What stands out at this site is an asparagine in the middle of a strand, a polar residue with greasy neighbours on either side. Most of the surface around it is leucine, isoleucine and valine, with a threonine close by and a lysine on a nearby strand. A binder here has to cover a lot of hydrophobic surface and still satisfy the few polar groups scattered through it.

The target is a DUF4183 domain-containing protein from Amphibacillus, and the sequence shown may be just one domain of it. The binder is a nanobody, so most of its contacts come from three loops, CDR1, CDR2 and CDR3.

Target sequence: MNKHRIKGTQVYDWTKKKQCIKISVPIRSAALSIRAETYQYNAQSDGEKYTYTNADERTEYGNRGILDPKKMTLVNLYVNGVLQPTNTYAVKEGELRFQTDRPPIADAPIILHFIKLYLT

Starting nanobody: EVQLVESGGGLVQPGGSLRLSCAASGRTSSIVFMGWFRQAPGKGRELVASIYLHNDEIYYPDSVEGRFTISRDNAKRMVYLQMNSLRAEDTAVYYCAALTLTQGLEMKLYWGQGTQVTVSS

In silico complex, binder last:
């Protein structure tokens, strides 16, 4: 039986650390089980471009690329550790496109956090 | 806060059909799953249909597959359960459920009050 509690969004310093986010649901009544799968796509801004692809992934942290958001329960974007409003970017399989007036500041970490829940 | 209101339960003969409705209201923007659960007397609550609201992925357990159909109307925040070929073992209280997941990774599960379905033989 998986016990999961969501601890909320963590603020990330630039460290080489696979994020471990535990998802917890206080389900008292039942046969309801919730399992989570997560993945992080990691890239680093060059200060210029607005489009990031699987080729931009920093493979020391993972190599699955930018997953299809239609297959995910939730996709969050963090730039320099700050959660981005969903109207500031678009994601599709293999592509992240910033929809801001300026690109992310040079050297800023770019993290797409993919979460898929299974309700059984 | 999400509120769920079920309707459509009742008495039906074996082989008959019923359609359950669930209206979701309140702060519904974070709902990621909706589904139907049932609980027969003396038994645990079991999932009978669910739908993933972002991509309409649907799940049924073997016990109801082919007989029950979940659907939704996004504009009206409605979820439906069409139950066909009803059997005595389908007798239960049916609950609508909604799971929310916020960007802050907080989850909450909301339940309706339930609607009784009785299949009498």

Residues are numbered sequentially along each chain as shown, so the nanobody numbers won't match the usual antibody schemes. Each effect below comes from comparing how a structure prediction model scores the interfaces, so structures and outcomes alike are computed, not measured.

That asparagine is the target's Asn76. In the starting model, Gln103 in the binder's CDR3 holds it twice, with a hydrogen bond from its backbone and another from its side chain. Around it, CDR3 lays down a row of hydrophobic residues: Leu99, Leu101, Leu105, Met107 and Leu109. CDR1 adds Val32 against the target's Thr73 and Phe33 against its Leu117 and Leu119. CDR2 brings Tyr52 and Asn55, which hydrogen-bond near Thr73 and Lys70. This starting nanobody is the first template, and each design below is compared with the best one so far.

The first design makes one change, Leu105Val, in CDR3. In the template, Leu105 nestles against the target's Ile21 and Ile115. The change is predicted to diminish binding severely. The model doesn't settle on a reliable placement for the valine, so there are no new contacts to read. Valine is a little shorter than leucine, and it may simply not fill the space, but that is an inference. The template stays as it was.

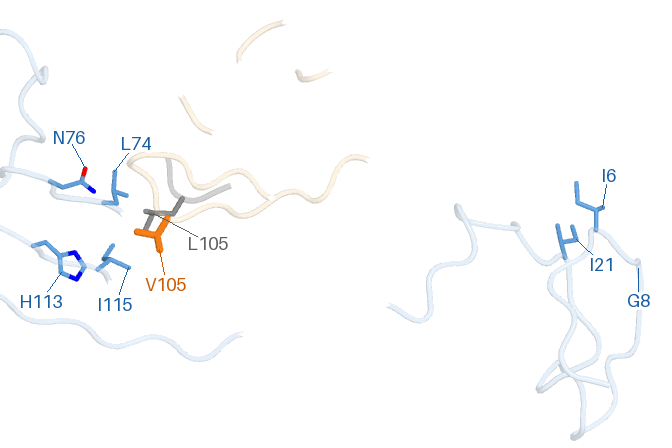
Leu105Val in close-up, with the old side chain in gray, the new one in orange and target residues, including Ile21, Leu74 and Ile115, in blue. Dashes in these pictures mark polar contacts in a single prediction; the text counts only contacts that most of the models share.

Next comes Tyr52Glu in CDR2. Tyr52 lies against the target's Thr73, and its side chain hydrogen-bonds to Thr73 and to the backbone of Met72 and Thr73. This change is predicted to boost binding. The glutamate keeps a hydrogen bond and close contact with Thr73, gives up the bonds to the target's backbone, and forms a salt bridge with the target's Lys116. The whole pose also shifts, so not everything can be pinned on one contact, but pairing a negative side chain with a lysine is a plausible reason. Glu52 goes into the template.

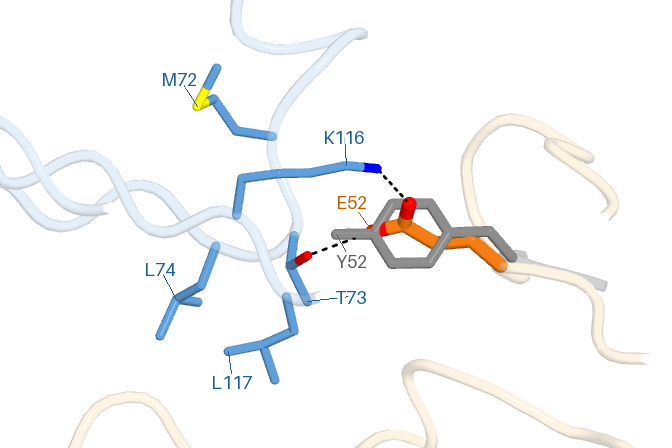
Tyr52Glu in close-up, with the target's Met72, Thr73 and Lys116 among the residues drawn.

The following design makes three changes at once: Phe33Pro in CDR1, Ser50Ile in CDR2 and Leu109Phe in CDR3. In the template, Phe33 covers the target's Leu117 and Leu119, Ser50 only grazes Leu119, and Leu109 rests against Leu32. Together, the three are predicted to diminish binding severely. None of the new side chains gets a dependable position, so the contacts can't say which change does the harm. Proline is the most disruptive swap on paper, since it stiffens the backbone, but nothing here isolates it. The template is unchanged.

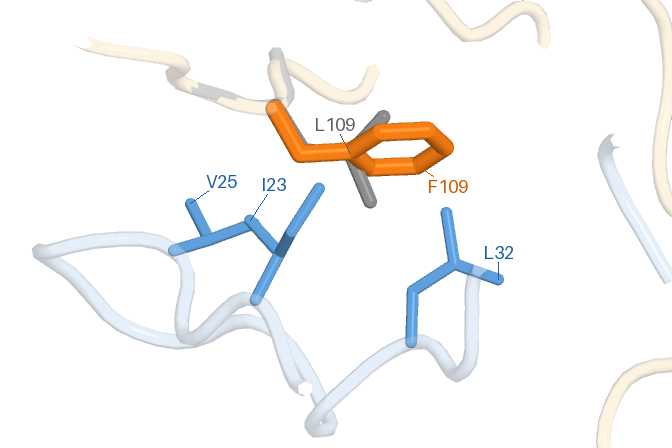
Leu109Phe, laid onto the earlier design's pose, near the target's Ile23, Val25 and Leu32.

Another triple follows: Phe33Arg in CDR1, His54Thr in CDR2 and Gln103Met in CDR3. Phe33 still covers Leu117 and Leu119. His54 hydrogen-bonds to the backbone of the target's Met72 and touches Thr73, while Gln103 keeps its two hydrogen bonds to Asn76. This set, too, is predicted to diminish binding by a wide margin, and again the new residues have no trustworthy placement. An arginine facing two leucines would bring a charge where the surface offers it no partner, which may be part of the problem. The three changes can't be separated, and the template stands.

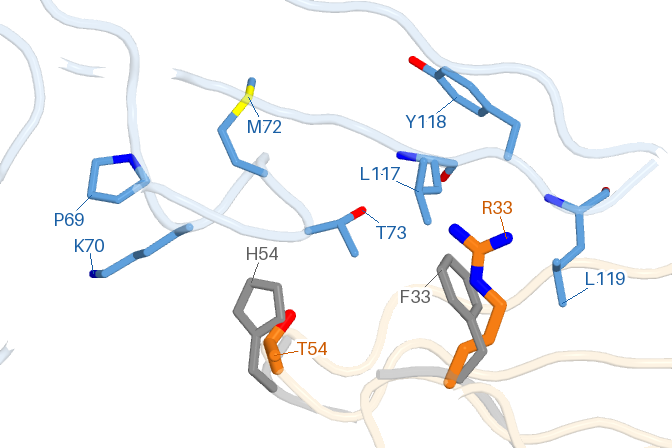
Phe33Arg and His54Thr, laid onto the earlier design's pose, with the target's Met72, Thr73, Leu117 and Leu119 among the residues drawn.

The next design works along CDR3 with Leu105Gly, Glu106Asp and Met107Ile. Leu105 now sits loosely near the target's Leu74, Asn76, His113 and Ile115. Glu106 has no lasting contact with the target, and Met107 lies against Ile21, Ile23 and Ile34. The outcome is a large predicted loss of binding. Gly105 and Asp106 have no stable contact with the target, while Ile107 moves over to Leu117. Glycine has no side chain to cover a hydrophobic surface, so Leu105Gly is a reasonable suspect, though the other two changes came with it. The template doesn't move.

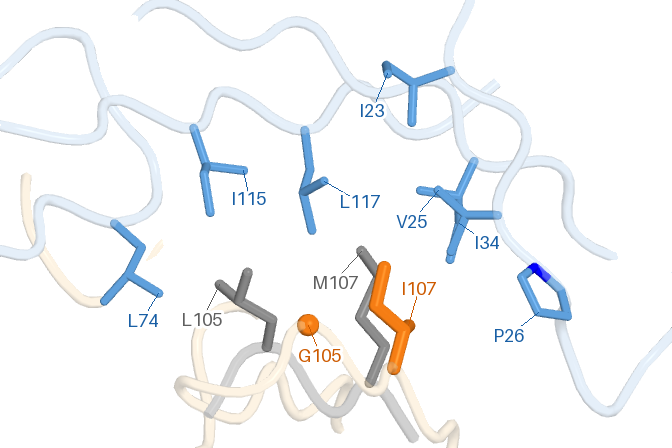
Met107Ile and Leu105Gly in close-up, with the target's Ile34, Leu74, Ile115 and Leu117 among the residues drawn.

Back in CDR1, Phe33Ile is tried alone. The phenylalanine is still the residue covering the target's Leu117 and Leu119. The change is predicted to boost binding. Ile33 keeps both leucine contacts, and the surroundings rearrange: the binder's Phe37 and Ser50 now meet Leu119, and its Leu47 reaches Thr120, while Phe37 and Leu109 both let go of Leu32. A likely reading is that the smaller, still greasy side chain lets its neighbours move closer to the end of that strand. Ile33 joins Glu52 in the template.

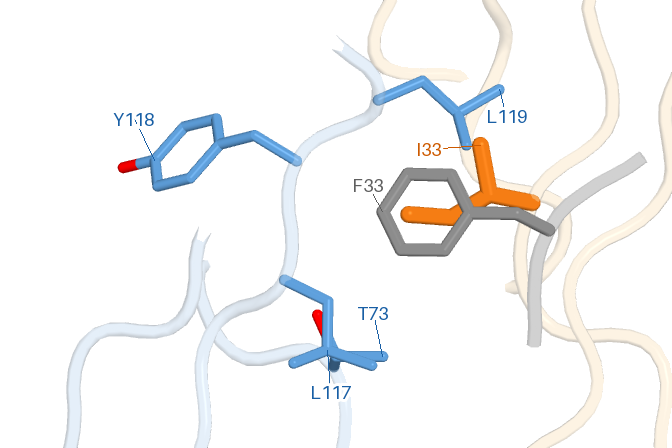
Phe33Ile in close-up, beside the target's Thr73, Leu117 and Leu119.

Lys108Asn, also in CDR3, is the next single change. Lys108 has no steady contact with the target. Predicted binding stays about level. Asn108 has no steady contact either, which fits a side chain that plays little part in the interface. The template keeps its lysine.

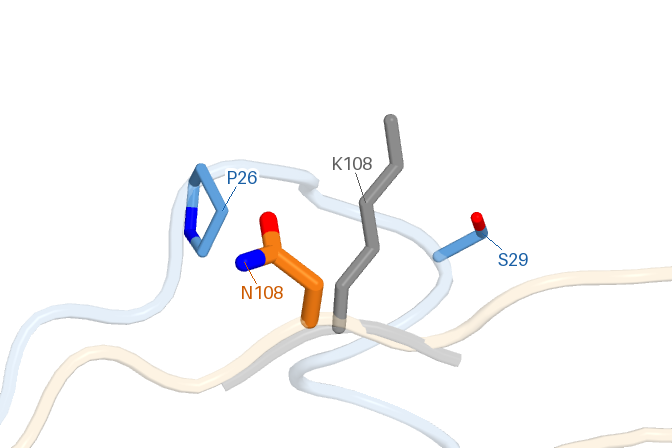
Lys108Asn in close-up, with the target's Pro26 and Ser29 drawn.

Position 105 comes up again, this time with a larger side chain: Leu105Phe. The leucine sits lightly near several target residues, among them Leu74, Asn76, His113 and Ile115. The change is predicted to diminish binding heavily. On contacts alone you wouldn't expect that, because Phe105 presses against Val25, Leu74, His113 and Ile115. The one recorded loss is Met107's contact with Ile34. Perhaps the bulky ring pushes its neighbour aside, but the contacts don't fully explain a drop this large. The template is kept.

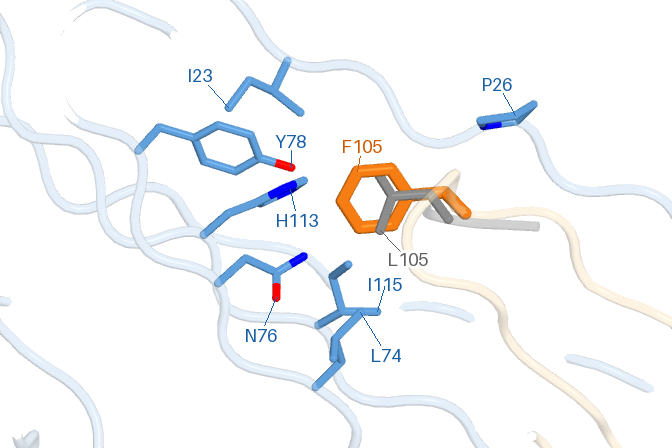
Leu105Phe in close-up, with the target's Leu74, His113 and Ile115 among the residues drawn.

Met34Leu goes back to CDR1. Met34 only brushes the target's Leu119. Predicted binding comes out much the same. Leu34 brushes Leu119 in the same way, and although His54 loses its hydrogen bond to the backbone of Met72, the overall prediction hardly registers it. One modest hydrophobic side chain replaces another at the edge of the interface, so a flat result is no surprise. The template stays put.

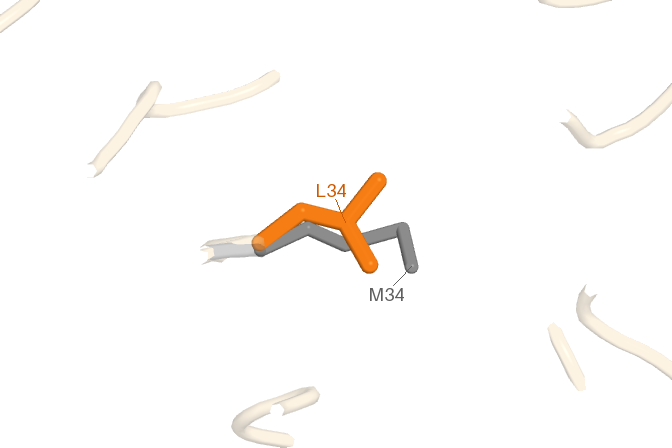
Met34Leu in close-up, with no target residue near enough to be drawn.

The next design combines Ile33Ala in CDR1 with Gln103Arg and Lys108Ser in CDR3. Ile33 covers Leu117 and Leu119, Gln103 holds Asn76 through backbone and side chain, and Lys108 touches nothing steadily. Overall, predicted binding is about the same. Ala33 only skims Leu119, and Glu52 loses its hydrogen bond to Thr73. Arg103, however, keeps both bonds to Asn76, adds hydrogen bonds to Tyr89 and to the backbone of Gln84, and lies along Leu83 and Thr86. Ser108 comes lightly near Pro26. Gains at 103 may be offsetting losses at 33, but the combination can't prove it. The template remains as it was.

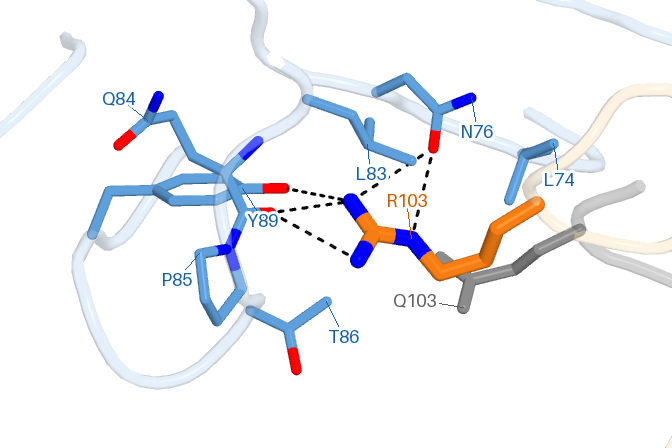
Gln103Arg in close-up, with the target's Asn76, Leu83, Gln84, Thr86 and Tyr89 among the residues drawn.

Gln103Arg appears again, now with Met107Ile and Lys108Asn. In the template, Gln103 bonds to Asn76, Met107 rests against Ile27, Ile34 and Leu117, and Lys108 is idle. This trio is predicted to boost binding. Arg103 makes the same broad set of contacts with Asn76, Tyr89, Gln84, Leu83 and Thr86. Ile107 keeps only Leu117, Asn108 stays idle, and Leu101 gains contact with Thr73. Lys108Asn alone did nothing noticeable, so the gain more likely belongs to Arg103, Ile107 or the two together. The arginine's longer, hydrogen-bonding side chain is the plainest candidate. All three changes enter the template.

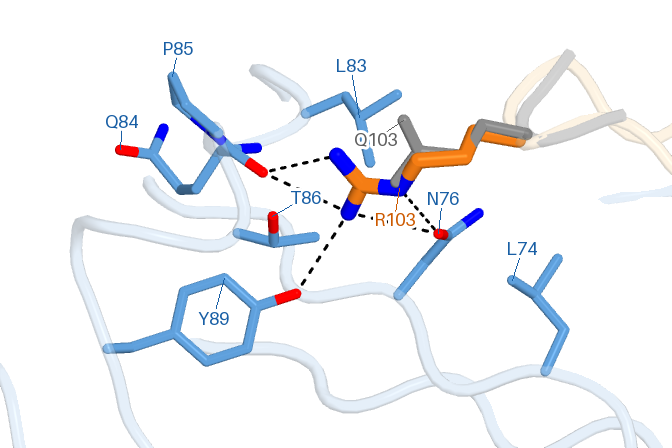
Gln103Arg in close-up, in the design that also carries Met107Ile and Lys108Asn, with the target's Asn76, Leu83, Gln84 and Tyr89 among the residues drawn.

The design after that carries Ile58Lys in CDR2, plus Arg103Gln and Leu105Val in CDR3. Ile58 has no steady target contact, Arg103 has the wide network just described, and Leu105 leans on Ile115. The set is predicted to diminish binding drastically. The pose shifts, Gln103 loses all steady contact, Val105 moves to Ile23, Leu101 comes away from Leu117, and Lys58 touches nothing lasting. Leu105Val was already costly by itself in the starting nanobody, so it probably contributes here, but how the loss divides among the three is unknown. The template holds.

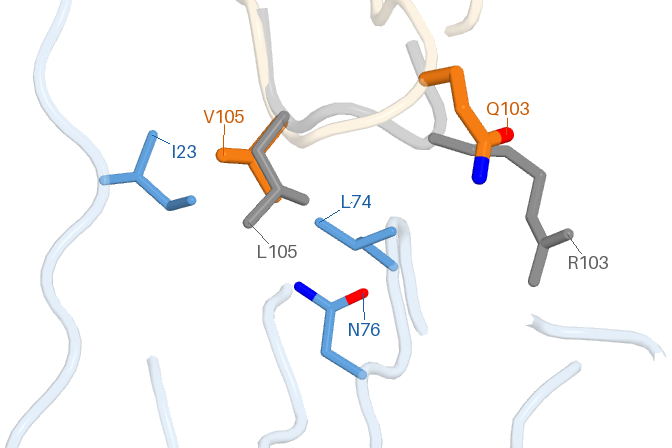
Arg103Gln and Leu105Val, with the old binder laid onto the new pose, near the target's Ile23, Leu74 and Asn76.

Met34Phe tests a bigger side chain at the CDR1 position that just brushes Leu119. Predicted binding is essentially unchanged. Phe34 brushes the same leucine, and no other contact is recorded as changing, so the extra size appears to find nothing new to touch. The template is not altered.

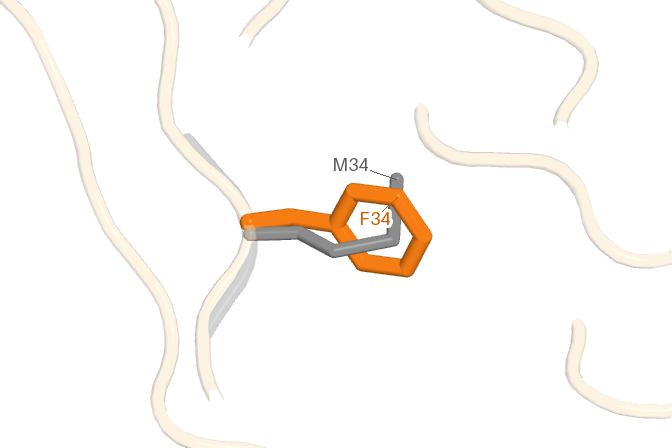
Met34Phe in close-up, with no target residue near enough to be drawn.

Met34Ile puts a branched side chain at the same spot, where the methionine still only skims Leu119. Again, predicted binding holds steady. Ile34 skims Leu119 too, while nearby His54 gains contact with Thr73 and Ser50 loses Leu119. These small shifts may roughly cancel. The template keeps Met34.

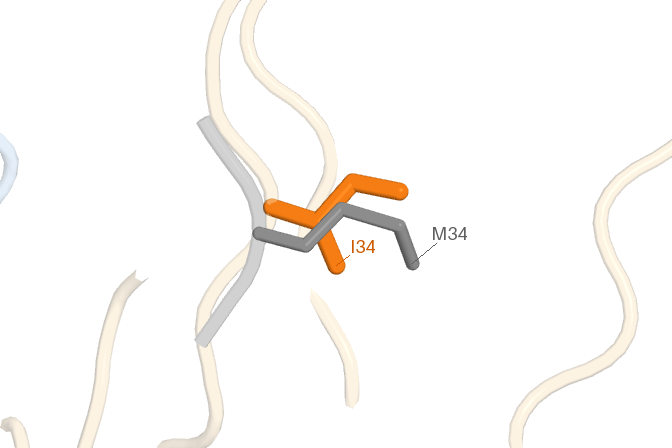
Met34Ile in close-up, with no target residue near enough to be drawn.

Then comes Leu101Gly, in the middle of CDR3. Leu101 touches the target's Thr73, Leu74 and Leu117 together. The change is predicted to diminish binding very strongly. Gly101 retains only a faint touch on Leu74, and Arg103 next door loses a hydrogen bond to Asn76. Removing the whole side chain probably leaves that hydrophobic patch uncovered. The template is unchanged.

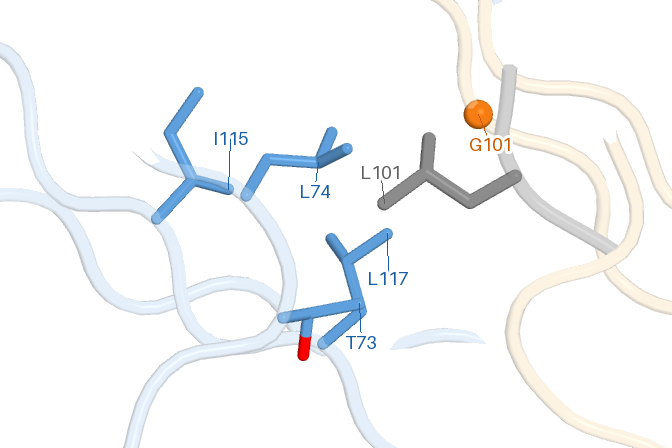
Leu101Gly in close-up, with the target's Thr73, Leu74, Ile115 and Leu117 drawn.

So the best design overall is the template with Phe33Ile, Tyr52Glu, Gln103Arg, Met107Ile and Lys108Asn. It is predicted to bind far better than the starting nanobody, though whether it binds at all is unknown.

Best design: EVQLVESGGGLVQPGGSLRLSCAASGRTSSIVIMGWFRQAPGKGRELVASIELHNDEIYYPDSVEGRFTISRDNAKRMVYLQMNSLRAEDTAVYYCAALTLTRGLEINLYWGQGTQVTVSS

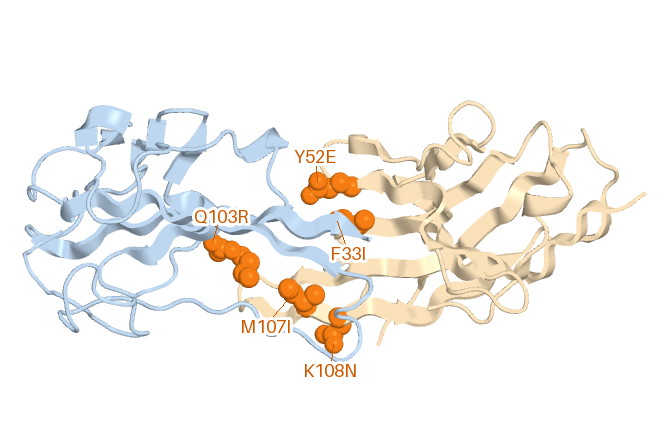
The whole complex, with the target in pale blue, the binder in pale orange and the side chains that differ from the start as orange spheres.

What does this target want from a binder? The predictions favor a greasy CDR3 with a few well-placed polar groups. Position 101 needs a side chain that covers Thr73, Leu74 and Leu117, and leucine does so where glycine fails. Position 105 is fussy about size: leucine is favored, while valine and phenylalanine each cost a great deal alone, and glycine did badly in company.

At 103, the predictions favor a long side chain that can hydrogen-bond to Asn76 and carry on to Gln84 and Tyr89. Arginine fits that description, though it was never tested alone. Isoleucine at 107 came in with it, so its own value is open.

At 33, a compact hydrophobic residue suits Leu117 and Leu119. Isoleucine beats phenylalanine directly, whereas proline, arginine and alanine were only seen alongside other changes. At 52, glutamate is favored, with Lys116 as its likely partner; in the best model, the binder's Glu57 pairs with that lysine too.

Positions 34 and 108 tolerate the swaps tried, so they are poor places to look for large gains. What to avoid is trimming or overfilling the CDR3 leucines, and probably placing a charge against the leucine strand where no partner waits.